The target is nucleoside 2-deoxyribosyltransferase from a Chloroflexota bacterium.

Target sequence: MKIVLTGPSATPYAREYISNAAATLRRSGHEVFVPHEGGWQAPETPSAADRFDFEATYQALREAGLLMAVLDGYTVDDAVAAQIGAFHAHAREGSYPRRIIGILHDTRVAGWDWSGGDRALTPQIRQSILELGQVYPSFRAAMDALESGGV

Starting minibinder sequence: GLYIRIFENVDGDIIVEIFDEKDNEFAYEFDEEGKIKRLLVHYYDPDDDDDDYEVYTADEVESYDLELYKRAYKLLIKYLNQ

A model of the two together, with the target as the first chain:
Amino acid sequence: MKIVLTGPSATPYAREYISNAAATLRRSGHEVFVPHEGGWQAPETPSAADRFDFEATYQALREAGLLMAVLDGYTVDDAVAAQIGAFHAHAREGSYPRRIIGILHDTRVAGWDWSGGDRALTPQIRQSILELGQVYPSFRAAMDALESGGV
Amino acid sequence: GLYIRIFENVDGDIIVEIFDEKDNEFAYEFDEEGKIKRLLVHYYDPDDDDDDYEVYTADEVESYDLELYKRAYKLLIKYLNQ
């Protein structure tokens, strides 16, 4: 299956998370496009620079049957939000089924007093995802859903 | 500003990720039982587009910043006990 896997990519750790998730999906037999890698194949050598390619990402969003999106942060990352919107619009215009899997790991922590609980998504993001799929609390839960065909 | 999250990573490790008021990132990686594995540090520099970070092994975490580690560990314990 062709998958676009997206998430926050501004920091090395954020990019490492997404690249490791992509490697897991590729080992499972999926074709995975990662916006910060700029392609469908893992880079042979790690790069300090972001390899983002707008045209390649645009075409991948048109080709993929699944958008998998990490939703973590103060708010959903602005590039991720834009990609959800574009993919959802394409899904509504096309005759082919399209799916979105959201991953929302964290609860918001205000300072050093962690309290737990799920972060609310704005209605635009939440409804775009729920029309085409579901939000899961971890990569493991998202993978279980994908493998069971529950998407 | 200060932003902290705790989450399960792709491999099942538990991450306490801290962004301080200067947007520096400190990601403490623990195994599922709460044992420290490593620390990733990224210092934010608005004038530098190079993506430098440092990795500290389990043996180096305390010498890097003992007080930050103690704070991260308290958060981990709260997470594991909920």

All structures and changes in binding described here are computational predictions, and none has been measured in the laboratory.

## Glutamine at position 25

The first variant has glutamine in place of Glu25, a residue on the binder's third strand that rests against the target's Thr11 and hydrogen-bonds to it. With this replacement, predicted binding weakens, and the starting design remains the parent sequence. The variant cannot be placed reliably on the target. Since glutamine preserves the shape of glutamate, the negative charge may be what matters.

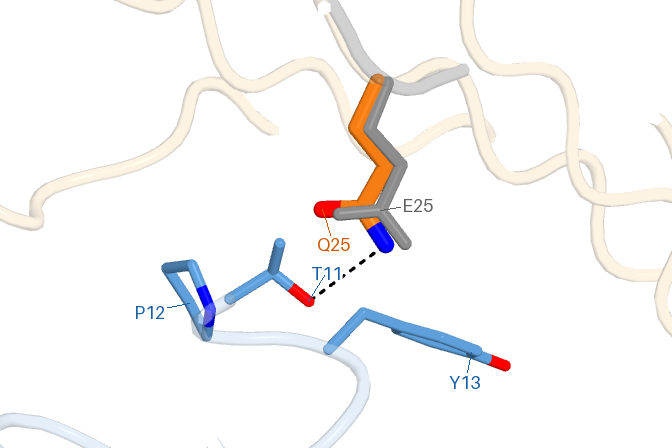
Glutamine (orange) in place of Glu25 (gray), with the target's Thr11, Pro12 and Tyr13 in blue. Here and below, any dashes link polar atoms that lie close in one sampled model; a bond that most other predictions lack is treated as absent in the text.

## Leucine at 8, phenylalanine at 17

Leucine in place of Glu8, on the first strand, accompanies phenylalanine in place of Glu17, on the second. Glu8 forms a salt bridge with the target's Arg140, whereas Glu17 only grazes its Tyr13. Provided both replacements are present, the binder's hold is expected to loosen greatly, and neither is kept. No dependable complex emerges. Loss of the salt bridge is a plausible cause, although the two effects cannot be separated.

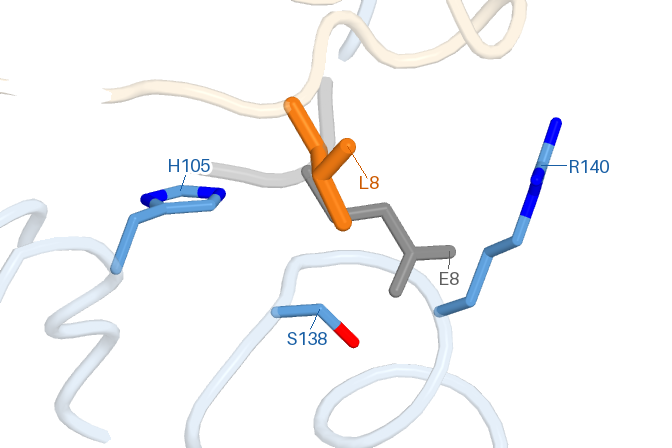
Leucine in place of Glu8, near the target's His105, Ser138 and Arg140.

## Leucine at position 7

Leucine in place of Phe7 removes a first-strand ring that lies against the target's Tyr17 and His105. Due to this replacement, the modelled interaction is severely undermined, and Phe7 stays. The new contacts are uncertain, but a smaller, branched side chain probably cannot reproduce the broad face that phenylalanine offers these aromatic neighbours.

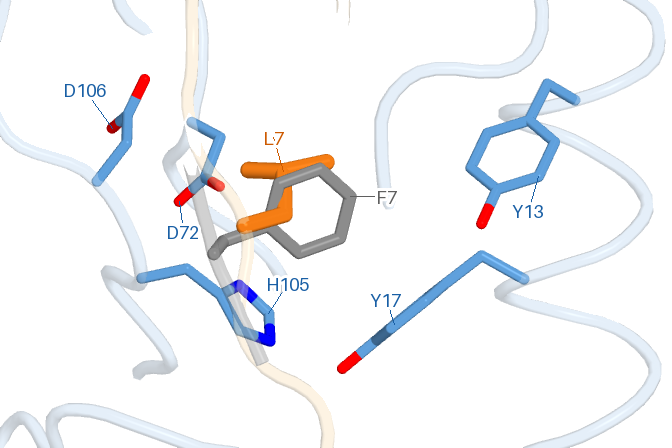
Leucine in place of Phe7, superimposed on the parent's pose, with the target's Tyr13, Tyr17, Asp72, His105 and Asp106.

## Phenylalanine at 2, lysine at 29

This variant has phenylalanine in place of Leu2, a loop residue touching the target's Gly111, and lysine in place of Glu29, a third-strand residue that hydrogen-bonds to the target's Tyr13 near its like-charged Glu16. Taken as a pair, the replacements may well give looser predicted binding than the parent sequence, and both are dropped. The binding geometry is unresolved. Lysine might relieve the repulsion, but any benefit seems outweighed, perhaps by a lost hydrogen bond or crowding at position 2.

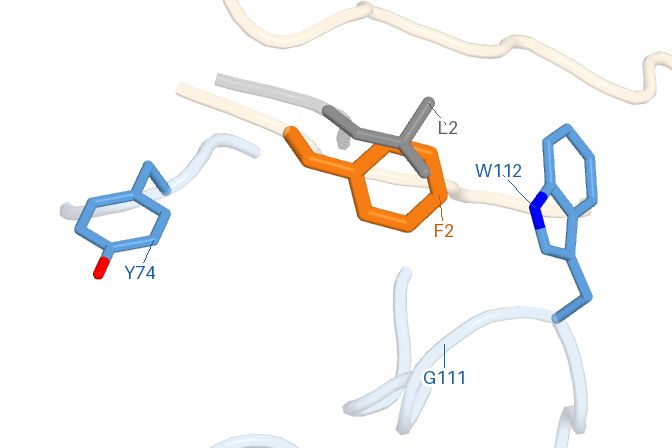
Phenylalanine in place of Leu2, beside the target's Tyr74, Gly111 and Trp112.

## Lysine at position 38

Lysine in place of Arg38 alters the fourth-strand residue that forms a salt bridge with the target's Glu16. Introducing it decreases predicted affinity, so arginine is retained. Lys38 makes no lasting contact with the target, suggesting that the bridge needs the reach and forked head of arginine as well as its charge.

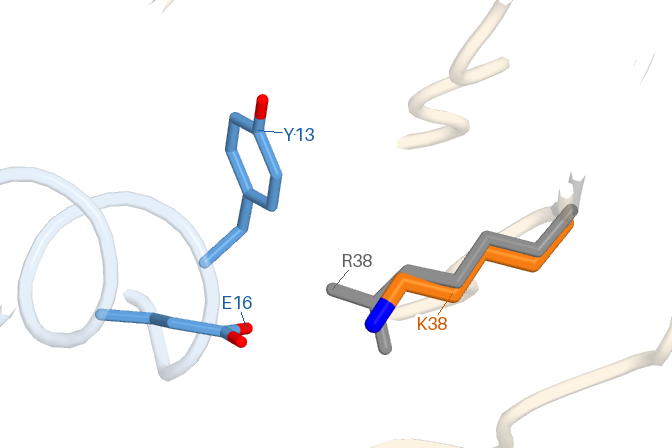
Lysine in place of Arg38, with the target's Tyr13 and Glu16.

## Asparagine at position 65

Asparagine in place of Asp65 neutralizes a binder loop residue that has no persistent partner on the target. If this replacement is made, predicted binding is comparable, and the parent sequence stands. Asn65 is likewise unengaged. Elsewhere, the binder's Phe19 and Glu25 lose their contacts with the target's Thr11, including the hydrogen bond, which suggests that these contacts are not essential.

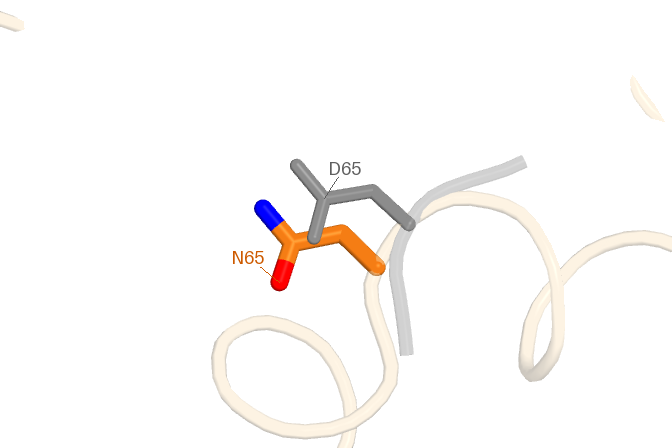
Asparagine in place of Asp65, with no target residue near enough to show.

## Alanine at position 75

Alanine in place of Leu75 shortens a side chain on the second helix that meets the target's Trp112 and Trp114. With alanine here, computed binding weakens, and the variant is set aside. Its placement is uncertain, but a methyl group presumably covers too little of the large tryptophan rings.

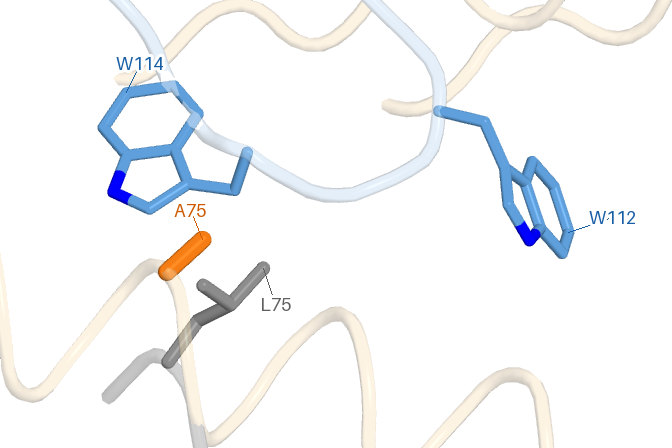
Alanine in place of Leu75, with the target's Trp112 and Trp114.

## Aspartate at 17, phenylalanine at 53

Aspartate in place of Glu17 shortens the residue that brushes the target's Tyr13, while phenylalanine in place of Tyr53 removes a hydroxyl from a loop residue lying on the target's Pro12. Provided both are present, the binder's hold is predicted to tighten, and this variant becomes the parent sequence.

Both positions keep their contacts, while the binder's Phe19 leaves the target's Thr11. A less polar ring may suit the proline better, but the contacts do not explain the gain, and neither replacement can be credited alone.

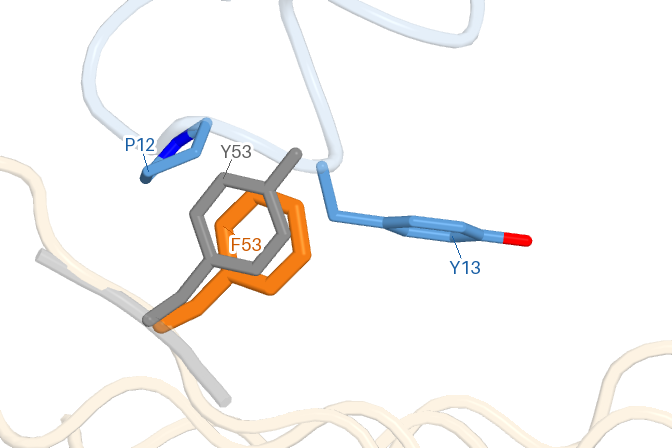
Phenylalanine in place of Tyr53, beside the target's Pro12 and Tyr13.

## Proline at position 10

Proline in place of Val10 changes a loop residue nestled among the target's Tyr17, Asn20, Ala21 and Phe139. Due to this replacement, the predicted interaction is greatly undermined, and valine stays. Pro10 touches the same residues, although the binder's Leu2 parts from the target's Gly111. The local contacts do not account for so large a decline.

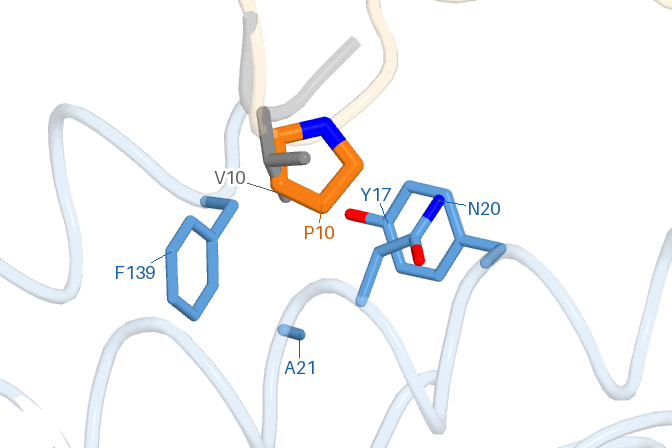
Proline in place of Val10, among the target's Tyr17, Asn20, Ala21 and Phe139.

## Asparagine at position 4

Asparagine in place of Ile4 puts an amide where the first strand meets the target's Trp112. Taken alone, this variant is predicted to bind far less tightly than the parent sequence, and it is discarded. No trustworthy arrangement of the two chains is found. Burying a polar group against tryptophan probably costs hydration while sacrificing the hydrophobic contact of isoleucine.

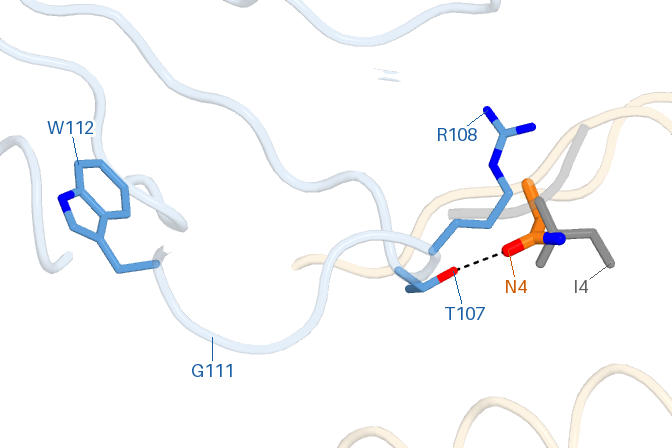
Asparagine in place of Ile4, with the target's Thr107, Arg108, Gly111 and Trp112.

## Valine at position 6

Valine in place of Ile6 trims a first-strand side chain that rests on the target's Trp114. Introducing valine increases predicted affinity, and it joins Asp17 and Phe53 in the parent sequence. Val6 now makes a backbone hydrogen bond to the target's Thr107. The smaller residue may let the strand approach more closely while keeping the β-branching that favors an extended backbone. The binder's Leu2 again loses the target's Gly111, so that contact appears dispensable.

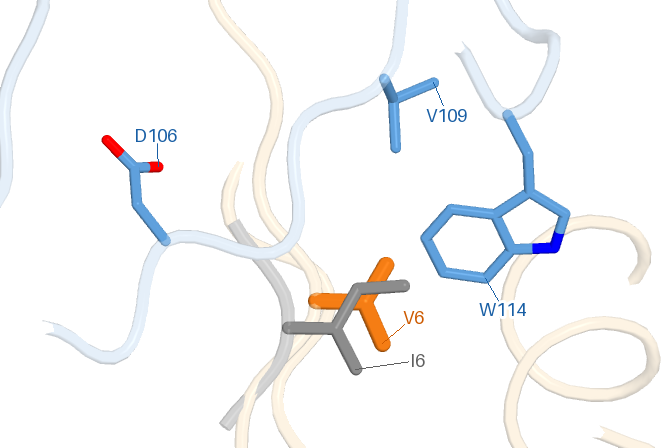
Valine in place of Ile6, with the target's Asp106, Val109 and Trp114.

## Phenylalanine at position 25

This variant carries phenylalanine in place of Glu25, which at this stage hydrogen-bonds to the target's Thr11 and leans on its Tyr13. If the replacement is made, binding is expected to be much poorer, so Glu25 remains. The new contacts cannot be assigned. Together with the glutamine result, this suggests a preference for a carboxylate, with the ring's bulk perhaps adding a further penalty.

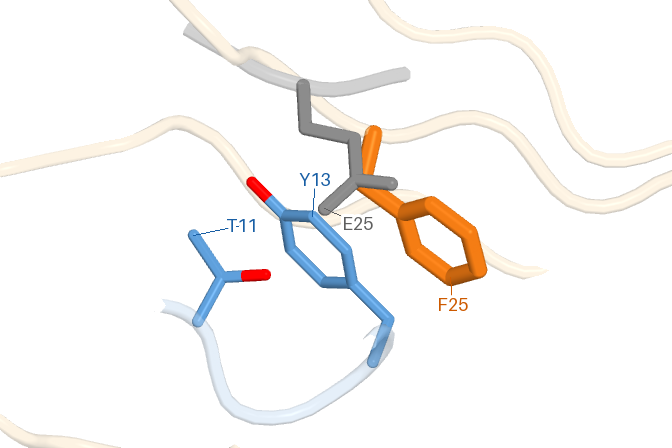
Phenylalanine in place of Glu25, near the target's Thr11 and Tyr13.

## Leucine at 6, glutamine at 51

Leucine in place of Val6 is combined with glutamine in place of Asp51. The backbone of Val6 bonds to the target's Thr107, while Asp51, in a loop, forms a salt bridge with the target's Arg15 and touches its Ala48. With both replacements, modelled binding weakens sharply, and neither is carried forward. The complex is poorly defined. Leucine may fit the strand less well, the missing charge may matter, or both may contribute.

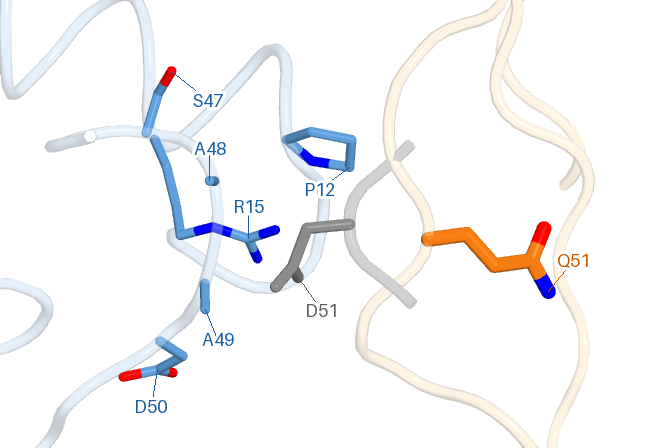
Glutamine in place of Asp51, superimposed on the parent's pose, with the target's Pro12, Arg15, Ser47, Ala48, Ala49 and Asp50.

## Glutamine at 8, tryptophan at 15

Glutamine in place of Glu8 neutralizes the partner of the target's Arg140, and tryptophan in place of Ile15 enlarges a second-strand residue adjoining the target's Tyr13. Provided both are present, the predicted hold loosens markedly, and the parent sequence is retained. The variant finds no convincing position on the target. A lost salt bridge and crowding of the tyrosine are both plausible explanations.

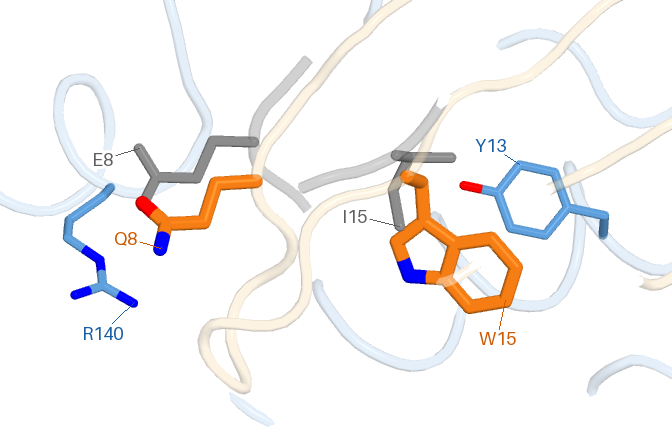
Glutamine in place of Glu8 and tryptophan in place of Ile15, with the target's Tyr13 and Arg140.

## Phenylalanine at position 42

Phenylalanine in place of His42 exchanges the ring that the fourth strand presents to the target's Pro12. Due to this exchange, the computed interaction is undermined, and histidine is kept. Phe42 reaches the target's Thr11 as well as Pro12, and the hydrogen bond to the target's Tyr13 passes from the binder's Glu29 to its Asn9. The larger ring may shift the sheet unfavorably despite the added contact.

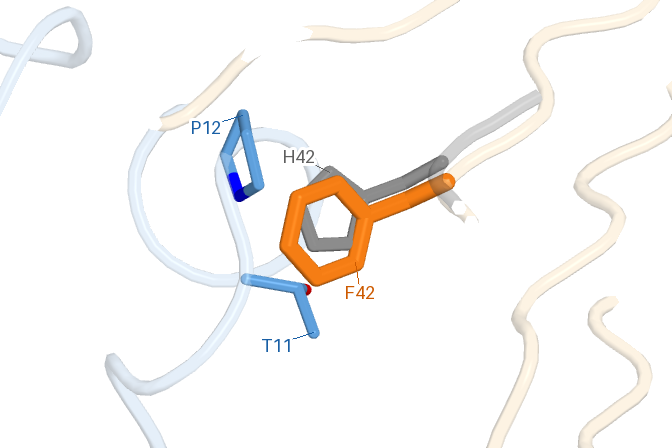
Phenylalanine in place of His42, beside the target's Thr11 and Pro12.

## Arginine at 8, methionine at 19

Arginine in place of Glu8 reverses the charge paired with the target's Arg140, while methionine in place of Phe19 changes a second-strand residue that only skims the target's Thr11. Introducing the pair greatly decreases predicted affinity, and both are rejected. No reliable contacts can be read, but repulsion between the arginines is a likely contributor. Every variant lacking Glu8 fares far worse, although each also carries a second replacement.

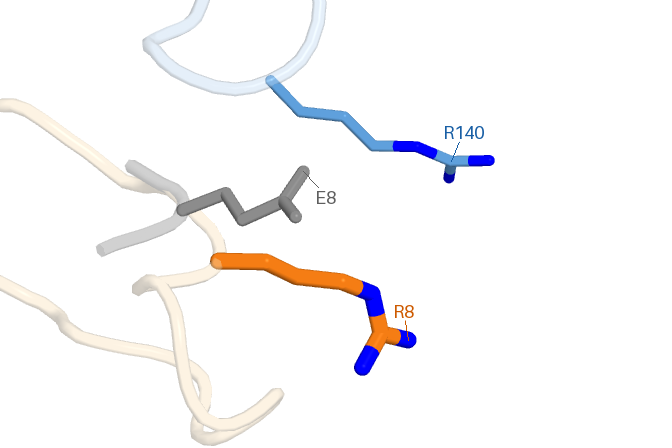
Arginine in place of Glu8, with the target's Arg140.

## Valine at position 54

Valine in place of Glu54 alters a fifth-strand residue with no sustained target contact. If this replacement is made, binding is predicted to be better, and Val54 enters the parent sequence.

Valine does not engage the target either, but contacts shift elsewhere. The binder's Phe7, Asn9 and Phe19 settle against the target's Tyr13, Tyr17 and Thr11, respectively, while the binder's Glu25 and Glu29 release Tyr13. The effect is presumably indirect, perhaps because valine favors strands and steadies the sheet.

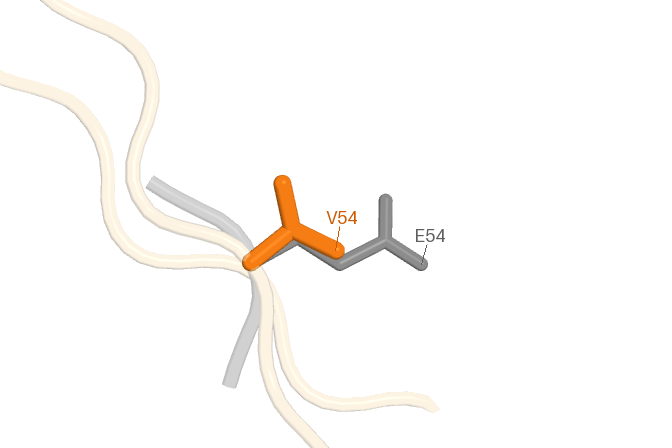
Valine in place of Glu54, with no target residue close enough to draw.

## Proline at position 10 in a new background

Proline in place of Val10 recurs in a parent sequence that now contains Val6 and Val54, with Val10 still among the target's Tyr17, Asn20, Ala21 and Phe139. Taken alone, the replacement may well leave predicted binding about as tight as before, and it is not adopted. Pro10 keeps those neighbours, while the binder's Ile4 loses the target's Val109 and the binder's Tyr79 and Gln82 lose the target's Trp114. The contrast with the earlier proline variant suggests that the cost of a replacement depends on the surrounding sequence.

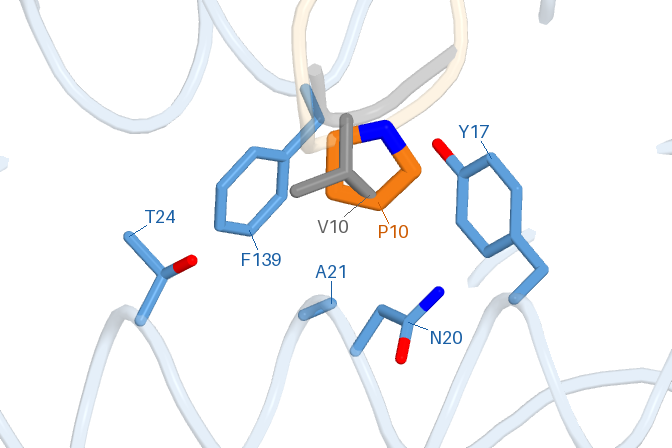
Proline in place of Val10, with the target's Tyr17, Asn20, Ala21, Thr24 and Phe139.

## What the predictions favor

The best design has valine in place of Ile6, aspartate in place of Glu17, phenylalanine in place of Tyr53 and valine in place of Glu54. Its interface is modelled with confidence, and its predicted binding is far better than that of the starting design.

Final sequence: GLYIRVFENVDGDIIVDIFDEKDNEFAYEFDEEGKIKRLLVHYYDPDDDDDDFVVYTADEVESYDLELYKRAYKLLIKYLNQ

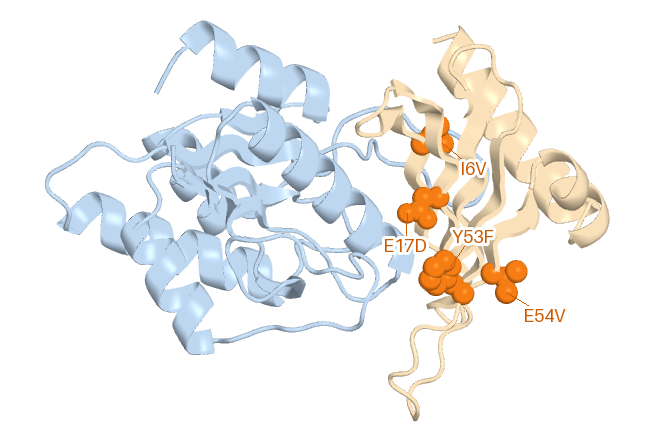
The final complex, with the target in pale blue, the binder in pale orange and the side chains that differ from the start as orange spheres.

The predictions favor a binder that covers the target's exposed rings with well-fitted side chains. The binder's hydrophobic Ile4 and Leu75 meet the target's Trp112, and its aromatic Phe7 lies against the target's Tyr13, Tyr17 and His105. Compact valine is preferred at position 6, which rests on the target's Trp114 in the final model, and is the safer choice at position 10. The target's Pro12 is met by His42 and Phe53, although the latter was tested only alongside Asp17. Away from the interface, Val54 appears to help indirectly.

Complementary charges accompany this packing, with the binder's Glu8, Arg38 and Asp51 paired to the target's Arg140, Glu16 and Arg15, respectively. Of these, only Arg38 was tested in isolation. Glutamate is also favored at position 25, beside the target's Thr11. The predictions argue against removing or reversing these charges, and against lysine at 38, a polar residue at 4, smaller side chains at 7 and 75, and phenylalanine at 42.